Target, a MerR family transcriptional regulator from unclassified Clostridioides: MKYPMDDVSKITNISSSSIRFYEEKDLLLSISSKPSGVRYFCEEDIERLTFIKDLKNAGLSIKDIHECFHLCDMGDDTIDKRIQLFQ
Starting binder, a 119-residue nanobody, numbered sequentially along the chain: QVQLVESGGGLVQAGGSLRLSCAASGSLDNILGEGWYRQAPGKQRELVATILINGPTVYADSVKGRFTISRDNAKNTVYLQMNSLKPEDTAVYYCRHLDLKDRTLSSYWGQGTQVTVSS

Computed backbone of the complex, before any changes:
Amino acid sequence: MKYPMDDVSKITNISSSSIRFYEEKDLLLSISSKPSGVRYFCEEDIERLTFIKDLKNAGLSIKDIHECFHLCDMGDDTIDKRIQLFQ
Amino acid sequence: QVQLVESGGGLVQAGGSLRLSCAASGSLDNILGEGWYRQAPGKQRELVATILINGPTVYADSVKGRFTISRDNAKNTVYLQMNSLKPEDTAVYYCRHLDLKDRTLSSYWGQGTQVTVSS
Repeated sequence: MKYPMDDVSKITNISSSSIRFYEEKDLLLSISSKPSGVRYFCEEDIERLTFIKDLKNAGLSIKDIHECFHLCDMGDDTIDKRIQLFQ
Repeated sequence: QVQLVESGGGLVQAGGSLRLSCAASGSLDNILGEGWYRQAPGKQRELVATILINGPTVYADSVKGRFTISRDNAKNTVYLQMNSLKPEDTAVYYCRHLDLKDRTLSSYWGQGTQVTVSS
């Protein structure tokens, strides 16, 4: 399901400017689909935004959040090894 | 694909302690983090504590210094040690397991365990 910016902002209680900031920081998953100047988000983006909000409210910096997601990005072979070691 | 079994809740007097456990099973290769949320009657579910795959632990301000999250990697079990409990800590506590695989974030939740702190 696709959500416009206003719906995402209402669902997450995150401002549109913060959502745009997180998108620019590469923290959102489904930014690959933007029809003709209108932003749409998927359910996975709502999950990401909610988690980001929780971590920020608990005092974690955006840099630390970005590092966490970046380490877990599917294109990083070393993250797969680190995930296995976490077990 | 991830199953979570929570335990350790119950009734305790103010000032007391409880230890919650959350055992994870299933497909655990893509963990991003694990943690605890709670929901009191009539309130929104809130983060209590989380441990992230890259090392950080984070805590809500309301529990800092009183609660400790830890993980036994051999048992795939995350714990929440709750000390100096207050009636305000009364809630259903939910374990959360987060996966990130192929750019897809997936949350898995336990069924919840009740914690009741009497004055």

MerR-family proteins are typically DNA-binding regulators. The structures here are computed models, and the changes in binding are a model's predictions, not observations.

The nanobody sits on a mostly helical face of the target. Its center is greasy, with F51, L55, C68, F69 and C72, and its rim is charged, with E47, R48 and D54. In the starting pose, CDR1 and CDR2 cover the greasy center and reach F86 near the target's C-terminus. Binder L32 lies against F51, C68, F69 and C72, and L52 against F51, L55 and C68. In CDR3, R96 forms a salt bridge with E47, and S107 hydrogen-bonds to the same glutamate.

The first mutant carries L105I and S106D, both late in CDR3. L105 rests against the target's E47 and R48, while S106 only grazes E47. The pair is predicted to destabilize the complex severely, so the start remains the current lead. The mutant has no reliable pose, so its contacts cannot be read. One likely problem is that D106 brings a negative charge close to E47.

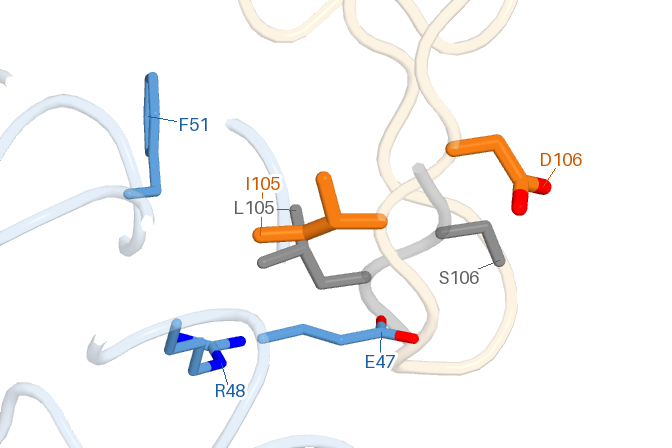
L105I and S106D near target residues E47, R48 and F51, with the old side chains in gray, the new ones in orange and the target in blue. Dashes in these pictures mark polar contacts in a single prediction; some don't hold up in repeat predictions, and the text doesn't count them.

The next mutant combines L52M in CDR2 with S107Y in CDR3. L52 fills space between F51, L55 and C68, and S107 holds its hydrogen bond to E47. Predicted affinity falls sharply, and the lead is unchanged. Again the model settles on no clear pose. Both new side chains are longer than the old ones, and may not fit where the originals did.

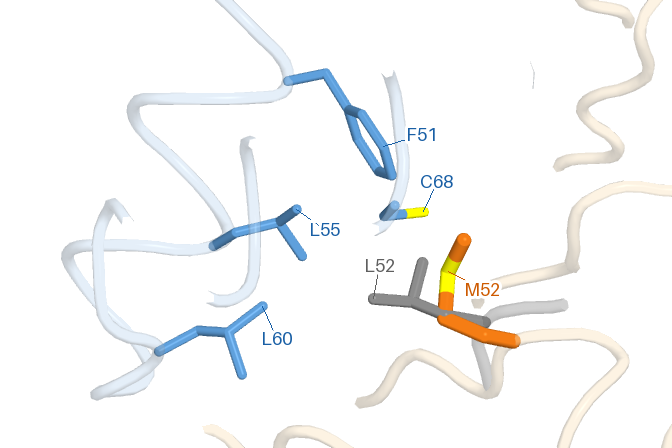
L52M, laid onto the earlier design's pose, near target residues F51, L55, L60 and C68.

S106G and S107V change neighboring CDR3 serines, the first in marginal contact with E47 and the second hydrogen-bonded to it. This mutant, too, is predicted to impair binding badly, and it is set aside. Its interface is not resolved with confidence, but valine's side chain cannot replace the serine's hydrogen bond, which probably contributes.

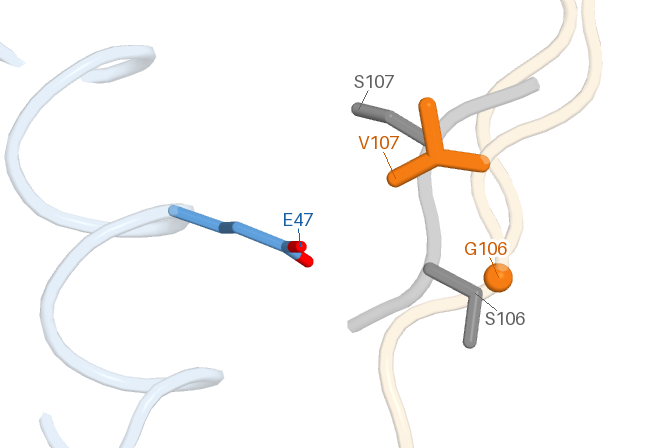
S106G and S107V beside target residue E47.

I53L and S107R come next. I53, in CDR2, touches F86, and S107 is the hydrogen-bonding partner of E47. The substitutions are predicted to be very harmful, and the lead stands. Arginine's positive charge should suit E47, so charge offers no explanation, and without a trustworthy pose the cause stays open.

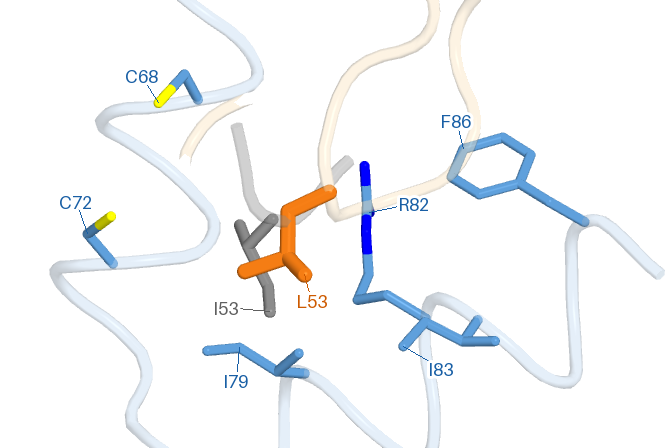
I53L near target residues C68, C72, I79, R82, I83 and F86.

Another mutant pairs L32N in CDR1 with R96S in CDR3. L32 lies in the greasy patch of F51, C68, F69 and C72, and R96 is the salt-bridge partner of E47. The model expects a large loss of affinity, and the lead holds. No dependable contacts emerge, but asparagine is polar in a hydrophobic setting and serine has no charge to offer E47; either change could hurt.

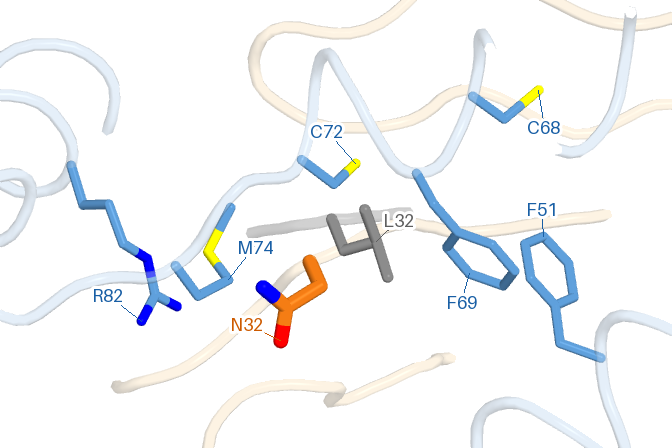
L32N near target residues F51, C68, F69, C72, M74 and R82.

L32D returns to that CDR1 position, now alongside R103K in CDR3, where R103 sits against L29. Together they are predicted to diminish binding, clearly though less drastically, and the lead does not change. The pose is uncertain here as well. Lysine keeps the positive charge, so the likelier culprit is an aspartate placed among hydrophobic residues.

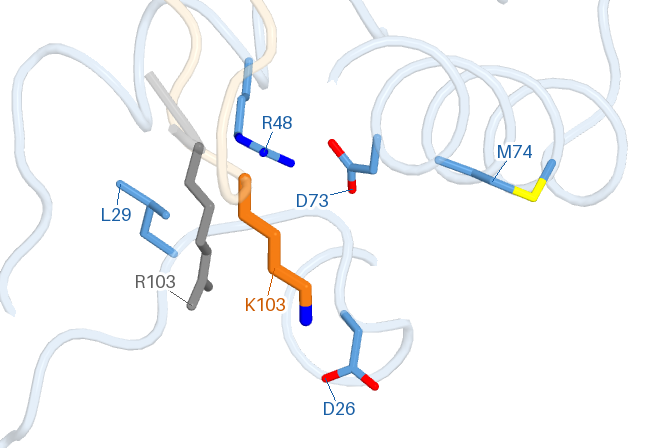
R103K near target residues D26, L29, R48, D73 and M74.

I53F and L105F put a phenylalanine in CDR2 and another in CDR3. Before the change, I53 touches F86 and L105 lies against E47 and R48. This mutant is predicted to stabilize the complex greatly and becomes the current lead. F53 now rests on C68, L71 and C72 instead of F86. F105 spreads over E44, E47, R48, F51 and F69, and its backbone hydrogen-bonds to E44. R103 also gains a side-chain hydrogen bond to the backbone of L28. The larger aromatic rings probably cover more of the hydrophobic surface, though the two substitutions cannot be credited separately.

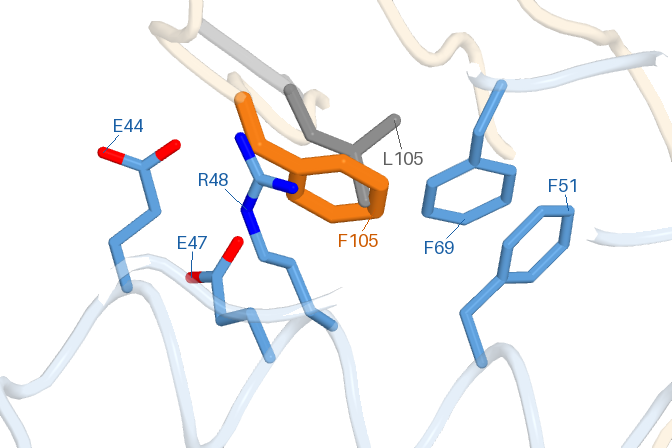
L105F near target residues E44, E47, R48, F51 and F69.

In CDR2, I51K and L52V are made on this new lead, where I51 has no steady contact and L52 touches F51 and C68. The pair is predicted to be harmful, and the lead is kept. K51 does gain a side-chain hydrogen bond to the backbone of L85 and contact with F86, but V52 gives up F51 for L55, and F53 leaves C68. Valine's smaller side chain may fill the center less well.

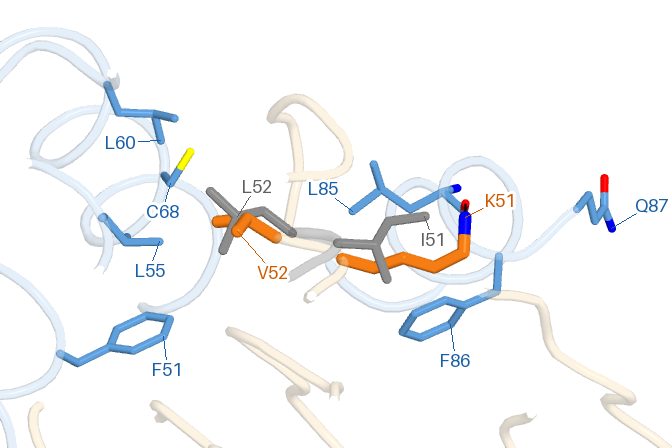
I51K and L52V near target residues F51, L55, L60, C68, L85, F86 and Q87.

Y59E and F105W follow. Y59 only brushes A58, whereas F105 has the broad contacts just described. Predicted binding drops steeply, leaving the lead in place. W105 keeps the backbone hydrogen bond to E44 and most of its neighbors, but the whole pose shifts, and L32 and F53 both lose C68. Tryptophan's extra bulk may force that shift, though E59 could also play a part.

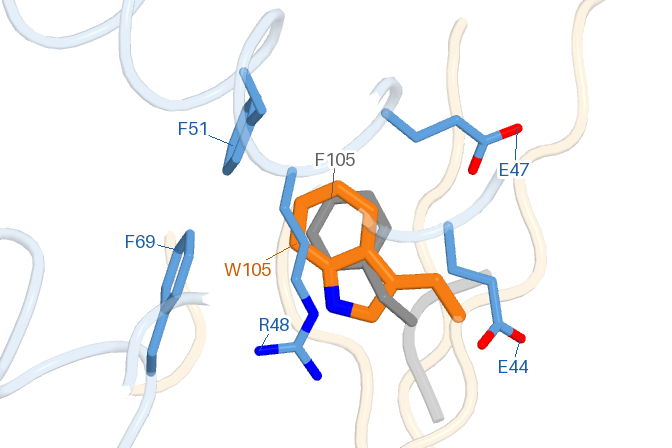
F105W near target residues E44, E47, R48, F51 and F69.

R103I and F105E alter two well-connected CDR3 residues. R103 forms salt bridges with D26 and D73 and hydrogen-bonds to the backbone of L28, while F105 covers F51 and F69 beside E44 and E47. The mutant is predicted to destabilize the complex heavily and is not carried forward. It has no confident placement. Isoleucine cannot form the salt bridges, and E105 would bring negative charge toward two glutamates, so charge is the probable reason.

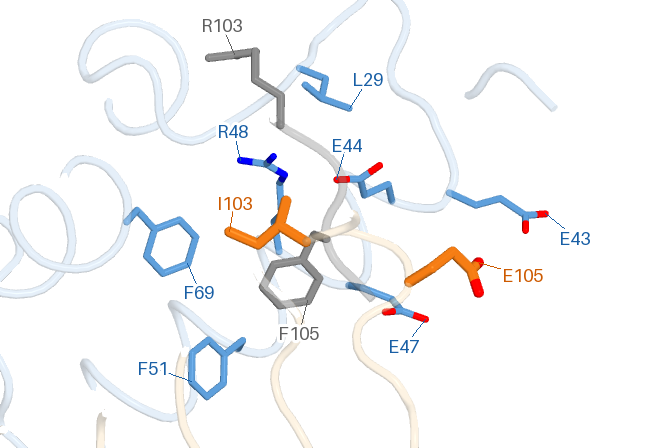
R103I and F105E, laid onto the earlier design's pose, near target residues L29, E43, E44, E47, R48, F51 and F69.

L98I and D99T sit side by side in CDR3. L98 touches F51, and D99 has no steady contact with the target. Predicted affinity rises plainly, and this mutant takes over as the current lead. I98 still meets F51 and T99 still touches nothing steadily. Elsewhere, N30 gains a side-chain hydrogen bond to the backbone of C72, while F53 loses C68. These mixed changes do not account for the gain, nor do they show which substitution matters.

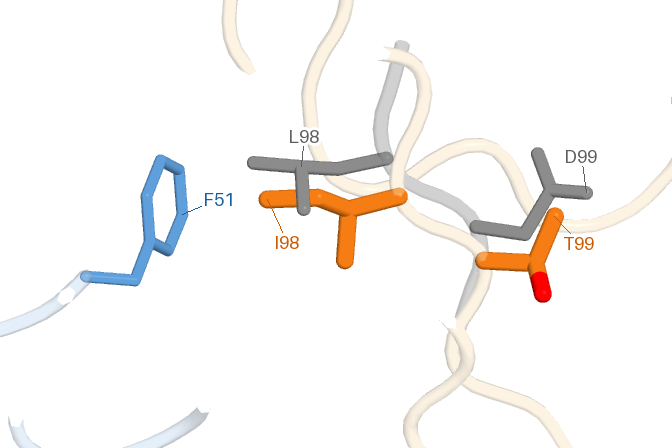
L98I and D99T near target residue F51.

I31W in CDR1 is joined by T104G in CDR3. I31 grazes C72, and T104 grazes E44 and R48. Despite those slight contacts, the pair is predicted to impair binding severely, and the lead survives. The pose shifts, W31 finds no steady partner, and R103 loses its salt bridge with D26. A bulky tryptophan may simply not fit here, but glycine's added flexibility could matter too.

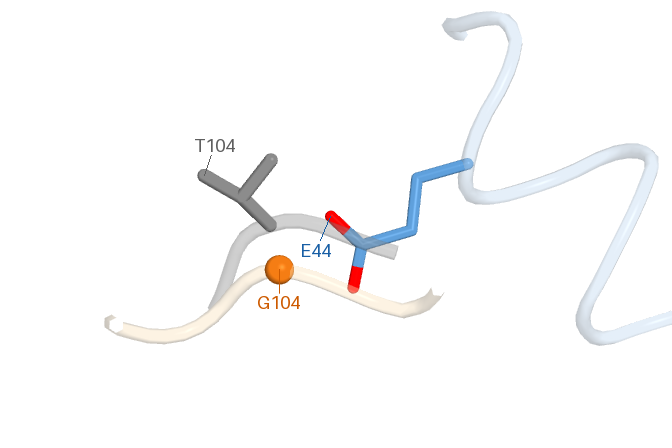
T104G near target residue E44.

T50M and F105Y test CDR2 and CDR3 together. T50 barely reaches L55, and F105 holds its place across E44, E47, R48, F51 and F69. The substitutions are predicted to be harmless, with affinity about level, so the lead is retained. Y105 loses F69 but keeps its other contacts and the backbone hydrogen bond to E44, and M50 gains F51. Tyrosine preserves the aromatic ring, which may be why it is tolerated.

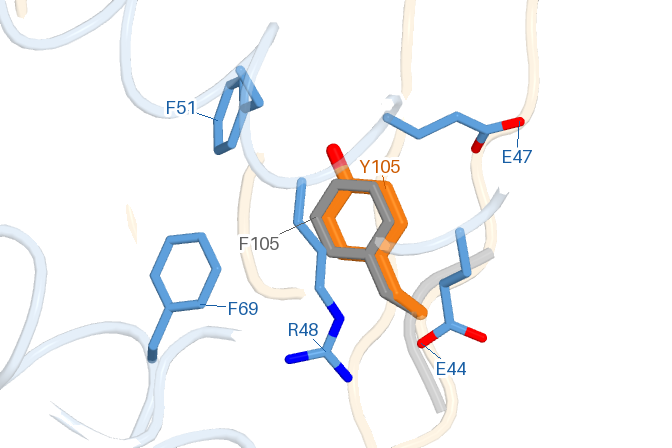
F105Y near target residues E44, E47, R48, F51 and F69.

I98A and L100T trim two CDR3 side chains. I98 rests on F51, and L100 on F69 and D73. Binding is predicted to weaken clearly, and the lead remains. A98 still touches F51, and T100 gains a hydrogen bond to D73 but loses F69. Less hydrophobic surface is probably buried, which the new polar contact does not make up for.

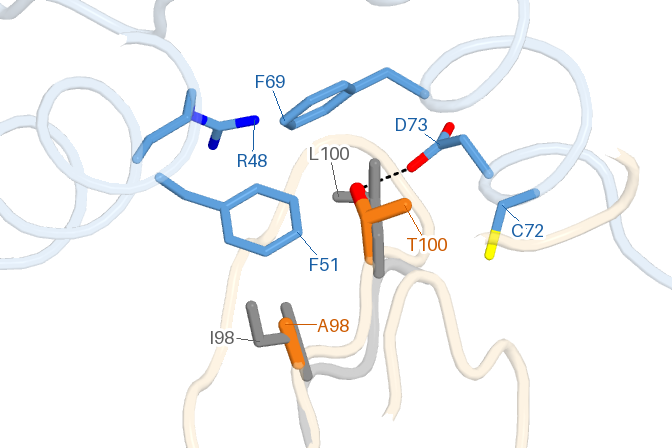
I98A and L100T near target residues R48, F51, F69, C72 and D73.

G55N and D102N pair a CDR2 glycine that skims C68 with a CDR3 aspartate whose backbone hydrogen-bonds to D73. The model sees essentially no difference, and the lead is not replaced. N102 keeps the bond to D73, as expected for a contact made by the backbone rather than the side chain.

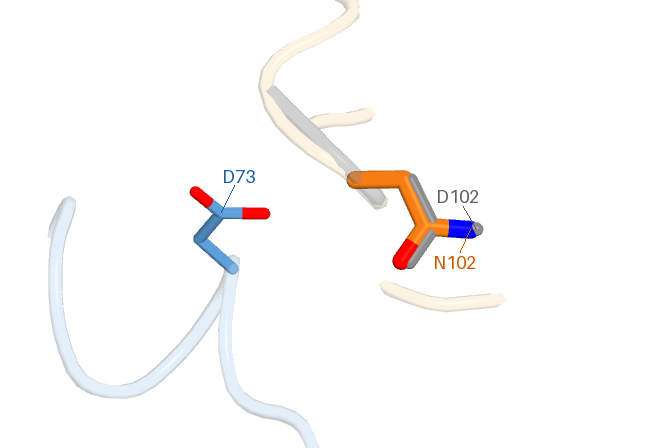
D102N near target residue D73.

L32M and F105M place methionine at two central positions. L32 touches F51, C68, F69 and C72, and F105 bridges the greasy patch and its charged edge. The pair is predicted to be harmful, and the lead stays. M32 keeps all four neighbors, but M105 loses E47 and F69. A flexible, non-aromatic chain probably covers this surface less well than phenylalanine.

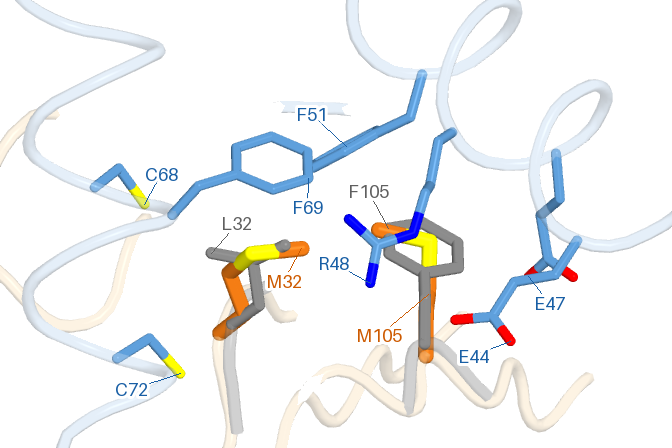
L32M and F105M near target residues E44, E47, R48, F51, C68, F69 and C72.

The overall best is therefore the mutant that added L98I and D99T to I53F and L105F, and its predicted gain over the start is large.

Final design: QVQLVESGGGLVQAGGSLRLSCAASGSLDNILGEGWYRQAPGKQRELVATILFNGPTVYADSVKGRFTISRDNAKNTVYLQMNSLKPEDTAVYYCRHITLKDRTFSSYWGQGTQVTVSS

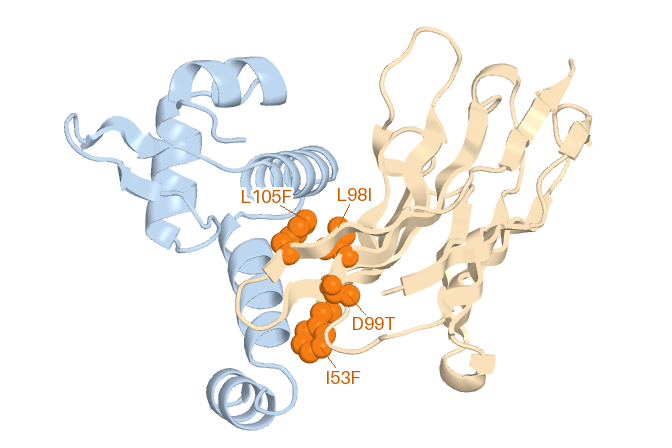
The whole final complex, with the target in pale blue, the binder in pale orange and the side chains that differ from the start as orange spheres.

This target, the predictions suggest, wants a binder that covers its greasy center and respects its acidic rim. Position 105 favors an aromatic ring of about phenylalanine's size: tyrosine holds level, while tryptophan, methionine and glutamate all appear in weaker mutants. Phenylalanine at 53 arrives together with F105, so its own share is unknown. Leucine is the best residue tried at 32 and 52, with asparagine, aspartate and methionine falling short at 32, and methionine and valine at 52. At 98, isoleucine is in the best design and alanine in a weaker one.

Around the rim, arginine at 103 suits D26 and the backbone of L28, and both replacements accompany losses. Serine at 107 is best left alone, since tyrosine, valine and arginine all coincide with large predicted drops. The predictions also favor keeping new negative charge away from E44 and E47. Position 102 is more forgiving, because its contact comes from the backbone. Nearly all these substitutions were tested in pairs, so each preference is a lead to test singly, not a settled rule.